Researcher: The target is UPF0102 protein DDZ06_04500 from Candidatus Uhrbacteria: MAKWRQQKGKDGEVYTAEVLKKKGWKILVMGYRTPFGEIDLVCEDQEEIVFVEVKTRTSTEFGYPEEAVTPAKVRHMQKSAHWILQKEQWMDRHWRLDVVAIIIKVPGHYEHHHIFSIDTHGQSW

The starting nanobody, numbered sequentially, is: DVQLQESGGGLVQAGGSLRLSCAASGSTSSINSMGWWRQAPGKEREFVARILISGSTRLADSVKGRFTISIDSAENTLALQMNRLKPEDTAVYYCFADASDRYWGQGTQVTVSS

Co-folded model of the target and the binder:
């Protein structure tokens, strides 16, 4: 169960990285661990640092990325992002949080739904 | 898809004010954030301000206290009130909207003369 779920999640992250690279994004880090959790992808889109949460599900699951991202998860992502910004000395960079939902139709067939700039609830910066 | 139309740019003397507007149309219900970047000739594009759907705002340090960003939800219009303008604010101002993609307007010129 855990290995299967981790493999599905990693396949979704790899697929997402390829999609974003085709859009001209730079993939800086995959799986950045912090004391507050892990950020699935740390990217750069032109002059902006983008922290990406990848949500992988089968076509039988219901919901869109914003429905699956709770306020608690957003807070953990914000804490992780701030820690990364400080660690990498990027405190003066503009940044945002995005969510990418990966839908597995059948093995090897993925669709994606990208949500730009999820709400950080007034977090300074 | 989201379409963005800027207006309100122009020529103003230093110390003056301008109000930029950005009208959004199309699939606007999916917008999570709107804002402004600007680009002066020969320089990289620079963040100015953004507003999240929750109403939370962020402004670049160079414009804090002088610029105000707001949304008129009844008209689906983003506004940037620019006060105490300086020659350094001279640039093309681009509206953006974040949804299933980042959408950009065509830009509006702001020129501040001394």
């Amino acid at each position: 169960m855990a290995k299967w779920r981790q493999q599905k999640g990693k396949d979704g992250e790899v697929y997402t990285a390829e999609v974003l690279k085709k859009k001209g994004w730079k993939i800086l880090v995959m799986g950045y661990r912090t004391p507050f959790g892990e950020i699935d992808l740390v990217c750069e889109d032109q002059e902006e640092i983008v922290f990406v949460e990848v949500k992988t599900r089968t076509s039988t699951e219901f919901g869109y990325p914003e429905e699956a991202v709770t306020p608690a998860k957003v807070r953990h992502m914000q804490k992780s992002a701030h820690w990364i910004l400080q660690k990498e000395q990027w405190m003066d960079r503009h940044w945002r949080l995005d969510v990418v939902a990966i839908i597995i139709k059948v093995p090897g067939h993925y669709e994606h739904h990208h949500i730009f700039s999820i709400d950080t609830h007034g977090q300074s910066w | 898809d989201v379409q963005l139309q800027e207006s309100g740019g122009g020529l103003v003397q230093a110390g003056g004010s301008l109000r930029l507007s950005c009208a959004a149309s199309g699939s606007t219900s999916s917008i999570n954030s709107m804002g402004w970047w600007r680009q002066a000739p020969g320089k990289e594009r620079e963040f100015v301000a953004r507003i999240l759907i929750s109403g939370s705002t962020r402004l670049a340090d160079s414009v804090k206290g002088r610029f105000t960003i707001s949304i008129d939800s009844a008209e689906n219009t983003l506004a940037l009130q620019m006060n105490r303008l300086k020659p350094e604010d001279t640039a093309v101002y681009y509206c953006f909207a974040d949804a299933s993609d980042r959408y950009w307007g065509q830009g509006t010129q702001v020129t501040v003369s001394s």

Modeller: All structures and binding effects here are computed, not measured.

Researcher: What does Leu52Phe do in the binder's CDR2?

Modeller: It ranks about level with the parent, so Leu52 stays. Leucine rests against target Asp119, while the larger ring also covers Ser117 and Ile118. Broader contact alone brings no predicted gain.

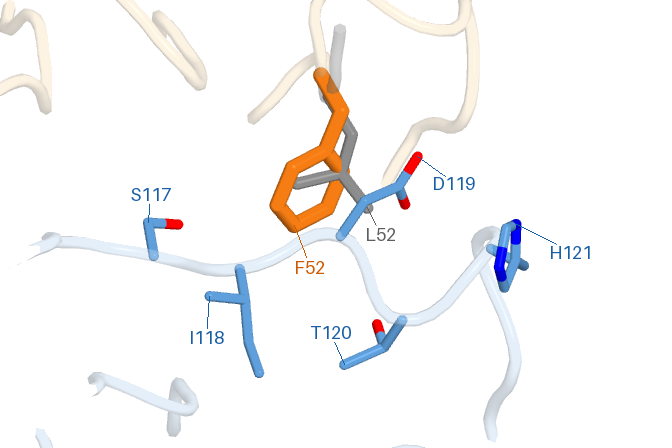
Leu52Phe beside target Ser117, Ile118 and Asp119, with the old side chain gray, the new orange and target residues blue. These views use one predicted model apiece and draw its polar contacts as dashes; the text goes by what most predictions agree on, which may be fewer bonds.

Researcher: What about Asn32Gln, Ser56His and Asp98Gln, one in each CDR?

Modeller: The variant ranks far lower, with no reliable pose. In the parent, Asn32 hydrogen-bonds to the backbone of target Phe116, Asp98 to target Ser117, and Ser56 grazes target Gly122. Longer side chains may misplace those bonds, but no substitution is isolated.

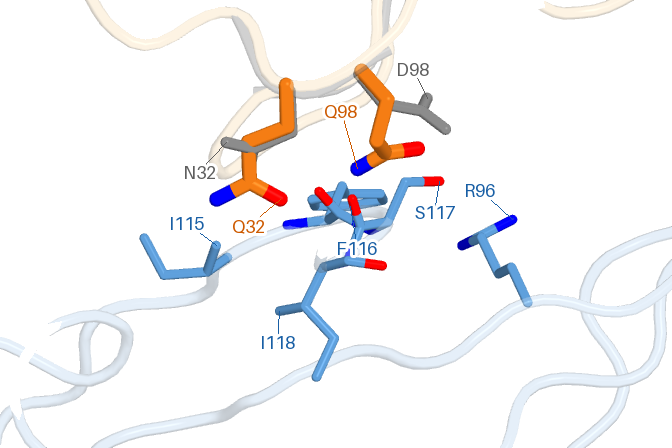
Asn32Gln and Asp98Gln on the parent's pose, near target Phe116 and Ser117.

Researcher: And Ala99Asn in CDR3?

Modeller: The predicted effect is negative. The backbone hydrogen bond to target Phe116 survives, but the binder shifts, bringing its Ile53 against target Asp119. The contacts don't explain the loss.

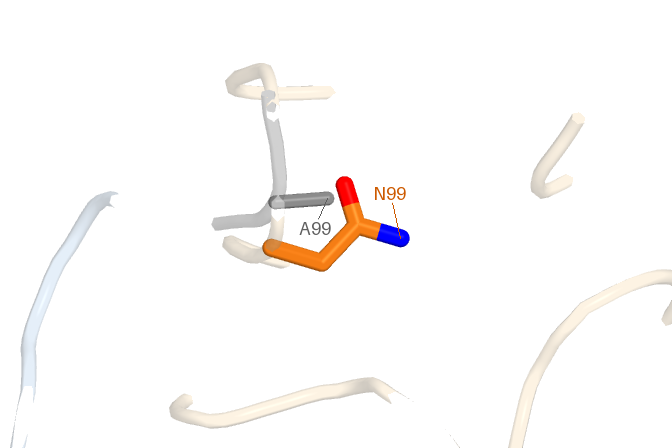
Ala99Asn, with no target residue close enough to be drawn.

Researcher: How do Arg50Lys, Leu52Phe and Arg58Val fare together in CDR2?

Modeller: This variant is expected to be a stronger binder and becomes the parent. Neither arginine had a lasting contact. Now Lys50 hydrogen-bonds to target Ser117, Val58 brushes His94, and Phe52 spans Ser117 to Asp119. Binder Ser56 meets target His121, while binder Asp98 loses its hydrogen bond. Since Leu52Phe alone was neutral, the gain probably needs at least one of the other substitutions.

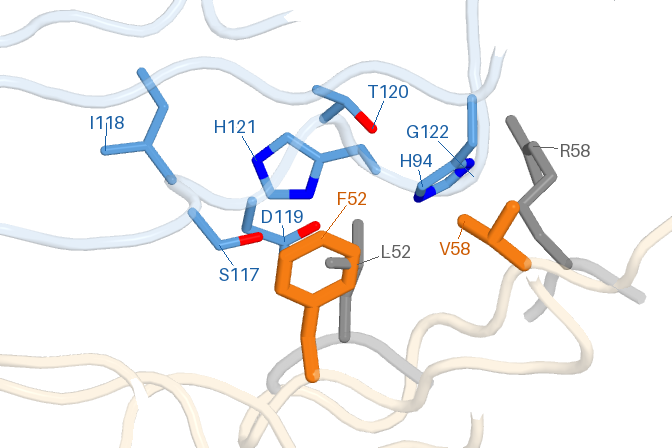
Leu52Phe and Arg58Val near target His94 and Ser117 to Asp119.

Researcher: What happens with Asn32Asp, Thr57Asp and Arg102His?

Modeller: It is far inferior by the score, and its placement is uncertain. The parent's Arg102, in CDR3, forms a salt bridge with target Glu48 and lies against Phe116, whereas Thr57 only skims target Gly122. Removing a positive charge and adding negative ones may suit this acidic surface poorly, as may replacing Asn32's hydrogen-bond donor.

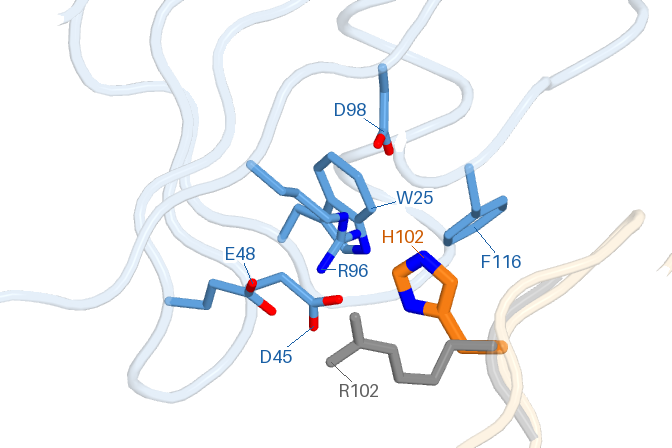
Arg102His on the parent's pose, near target Glu48, Arg96 and Phe116.

Researcher: What does Ser54Tyr do in CDR2?

Modeller: It is expected to be a much weaker binder, with no dependable pose. Serine's hydroxyl hydrogen-bonds to target Asp119. Tyrosine carries its hydroxyl much farther out on a bulky ring, which probably cannot preserve that bond.

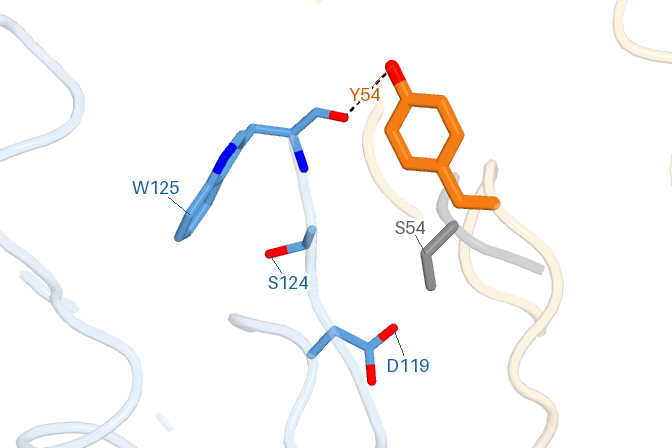
Ser54Tyr near target Asp119, Ser124 and Trp125.

Researcher: And Phe52Leu, Ser56Thr and Ser100Arg?

Modeller: The predicted effect is strongly negative. Arg100 turns a marginal CDR3 contact into a salt bridge with target Glu66 and packing against Ile115, but the pose moves. Leu52 reaches only target Asp119, Thr56 leaves His121, and Lys50 loses its bond to Ser117. The new salt bridge apparently cannot offset the loosened CDR2.

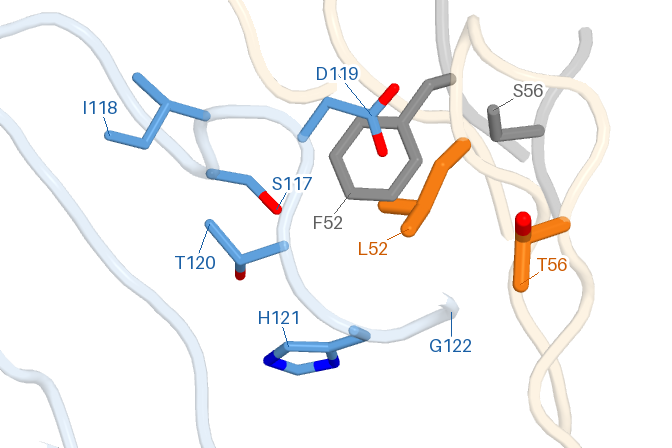
Phe52Leu and Ser56Thr beside target Ser117 to Gly122.

Researcher: How about Phe52Arg, Ser54His and Arg102Glu?

Modeller: That ranks far lower, without a trustworthy pose. It replaces both the ring and the hydroxyl that meet target Asp119. Reversing the charge at binder position 102 could also turn attraction to target Glu48 into repulsion, though the effects cannot be separated.

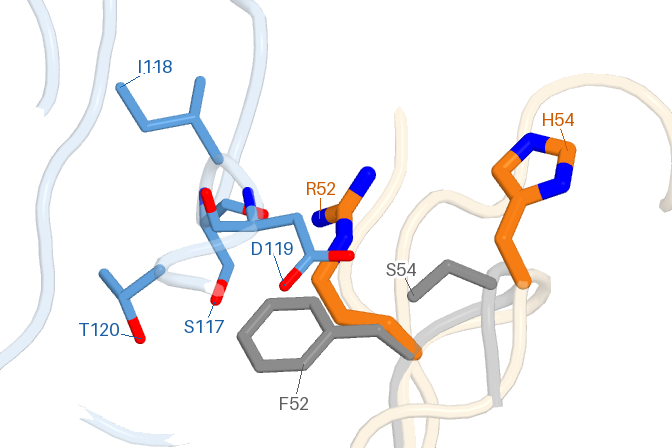
Phe52Arg and Ser54His on the parent's pose, near target Ser117 to Thr120.

Researcher: What comes of Asp98Glu in CDR3?

Modeller: It is inferior by the score. Aspartate sits against target Phe116 and Ser117. Glutamate keeps the Phe116 contact and hydrogen-bonds to Ser117, but its extra methylene brings negative charge near target Glu48. That repulsion may outweigh the bond.

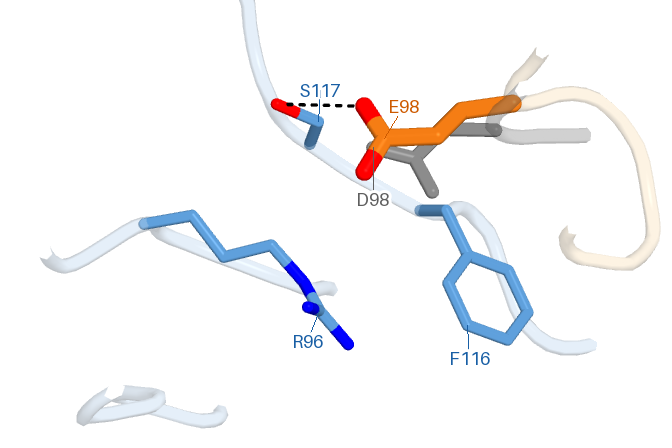
Asp98Glu among target Arg96, Phe116 and Ser117.

Researcher: And Lys50Ser, Phe52Trp and Ala99Arg?

Modeller: A much weaker binder is expected, and no convincing pose emerges. Serine may be too short to replace lysine's bond to target Ser117. The bulkier residues could also disturb the packing near target Asp119 or the backbone pairing with Phe116.

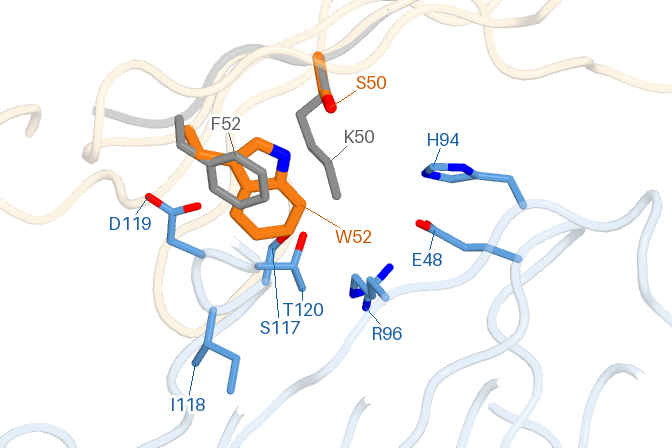
Phe52Trp and Lys50Ser on the parent's pose, near target Glu48 and Ser117 to Asp119.

Researcher: What does Asp98Ala do alone?

Modeller: It ranks far lower, with no settled pose. Alanine removes the carboxylate lying against target Phe116 and Ser117. Since glutamate also fell short, this site seems to depend on both aspartate's length and its polar end.

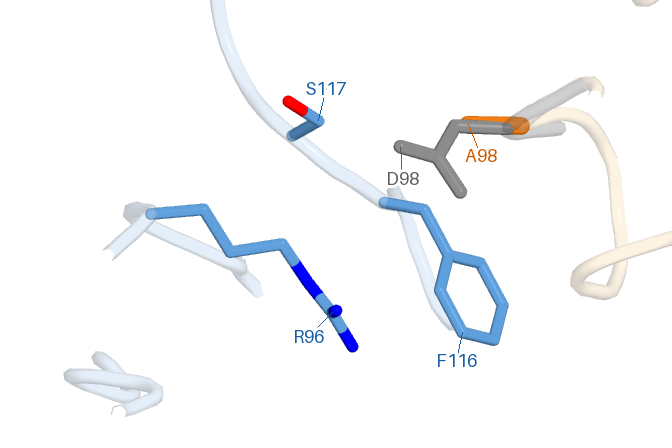
Asp98Ala near target Arg96, Phe116 and Ser117.

Researcher: What about Lys50Gln, Asp98Leu and Ala99His?

Modeller: The predicted effect is heavily negative, and the binder cannot be placed reliably. All three original residues engage target Phe116 or Ser117. Leucine is near aspartate's size but nonpolar, so it could leave polar neighbours unsatisfied, though the other substitutions may contribute.

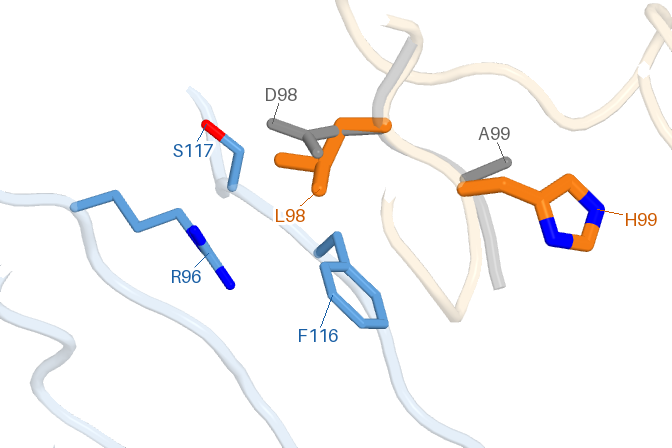
Asp98Leu and Ala99His on the parent's pose, near target Arg96, Phe116 and Ser117.

Researcher: How does Ser33Ala fare in CDR1?

Modeller: It is superior by the score and becomes the parent. Both residues only graze target Ser117, but binder Asp98 regains its hydrogen bond to that serine. Removing the hydroxyl may relieve competition among polar groups there.

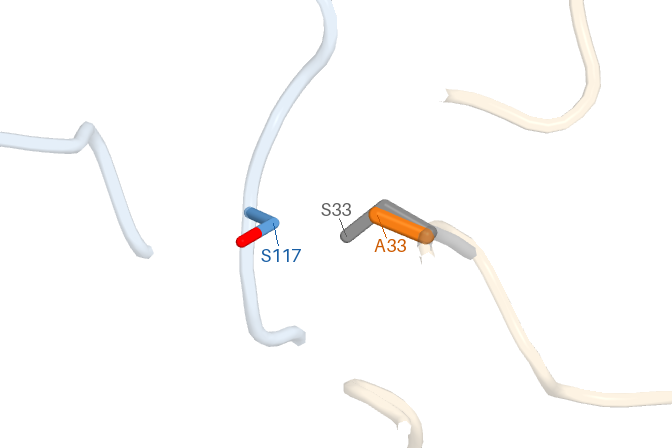
Ser33Ala beside target Ser117.

Researcher: And Asn32Leu, Thr57Gln and Arg102Tyr?

Modeller: The variant ranks far lower and lacks a credible pose. Leucine's side chain cannot hydrogen-bond to the backbone of target Phe116, and tyrosine cannot form a salt bridge with Glu48. Thr57 had no persistent contact, making those losses the likelier causes.

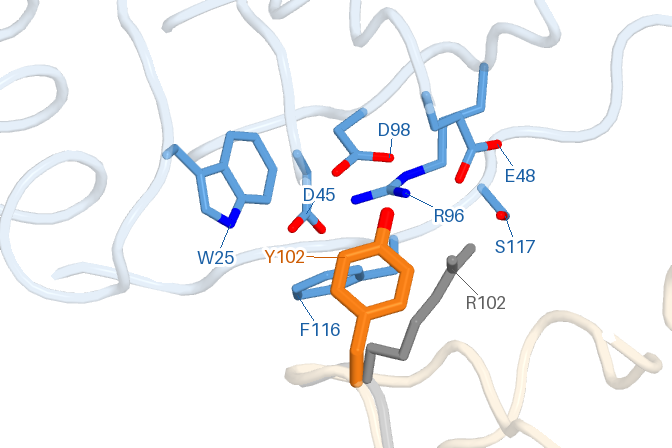
Arg102Tyr on the parent's pose, near target Glu48, Arg96 and Phe116.

Researcher: What happens with Asn32Leu, Ser56Thr and Asp98Pro?

Modeller: It is expected to be a far weaker binder, with its position unresolved. The side chains bonding to target Phe116 and Ser117 both disappear. Proline may also distort CDR3, and threonine's branch may disturb the contact with target His121.

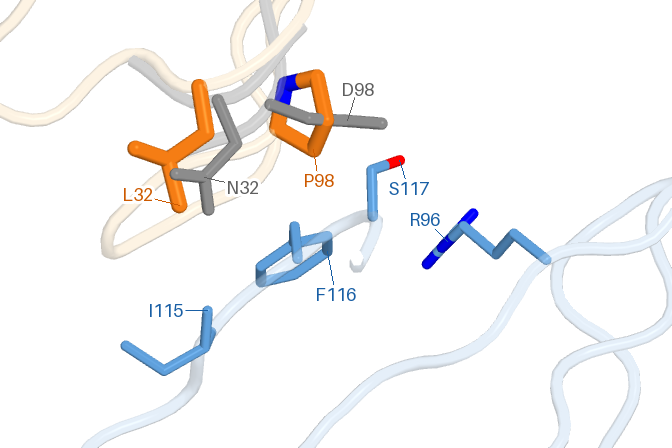
Asp98Pro and Asn32Leu on the parent's pose, near target Ile115 to Ser117.

Researcher: How about Asn32Lys, Lys50Arg and Asp101Asn?

Modeller: That is far inferior by the score. Arg50 trades the hydrogen bond to target Ser117 for a salt bridge with Glu48, and Lys32 merely brushes Phe116, without asparagine's bond. Binder position 101 remains peripheral, losing a faint contact with target Lys23. The lost hydrogen bonds plausibly matter more than the new charge pair.

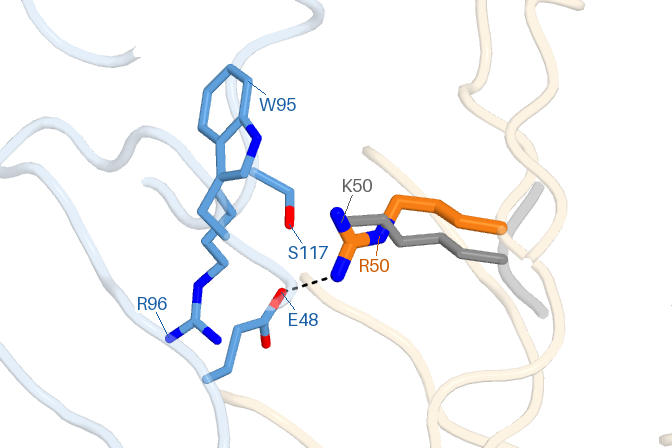
Lys50Arg near target Glu48, Arg96 and Ser117.

Researcher: Which design is best overall?

Modeller: The one carrying Ser33Ala, Arg50Lys, Leu52Phe and Arg58Val. It ranks far higher than the start, though its predicted interface is only moderately confident: DVQLQESGGGLVQAGGSLRLSCAASGSTSSINAMGWWRQAPGKEREFVAKIFISGSTVLADSVKGRFTISIDSAENTLALQMNRLKPEDTAVYYCFADASDRYWGQGTQVTVSS

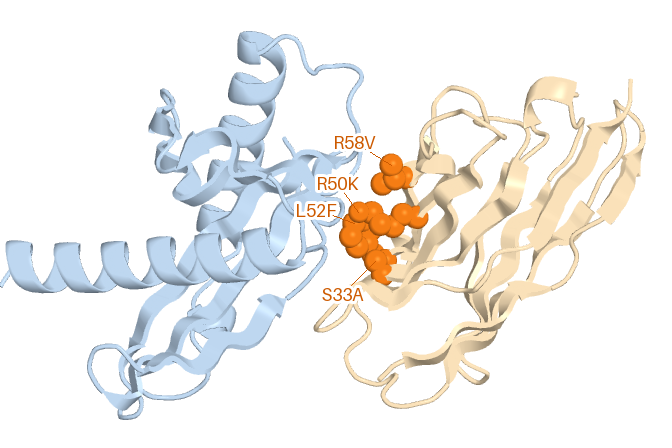
The final complex, with the target pale blue, the binder pale orange and changed side chains as orange spheres.

Researcher: What does this target want from a binder?

Modeller: The predictions favor close pairing with the target's loop from Phe116 to His121. On the binder, that means a short amide at 32 and the backbone of a small residue at 99 for Phe116, lysine at 50 and aspartate at 98 for Ser117, and a small hydroxyl at 54 for Asp119. Alanine is preferred to serine at 33. Phe52 and Ser56 provide packing, Arg102 pairs with target Glu48, and framework Trp37 and Phe47 meet target Glu47 and His94, respectively. Support is firmest at 33, 54, 98 and 99, where single substitutions changed the outcome.

The predictions argue against bulk at 54 or 99, lengthening or trimming Asp98, placing negative charge near target Glu48, and gaining salt bridges at the expense of hydrogen bonds to the loop.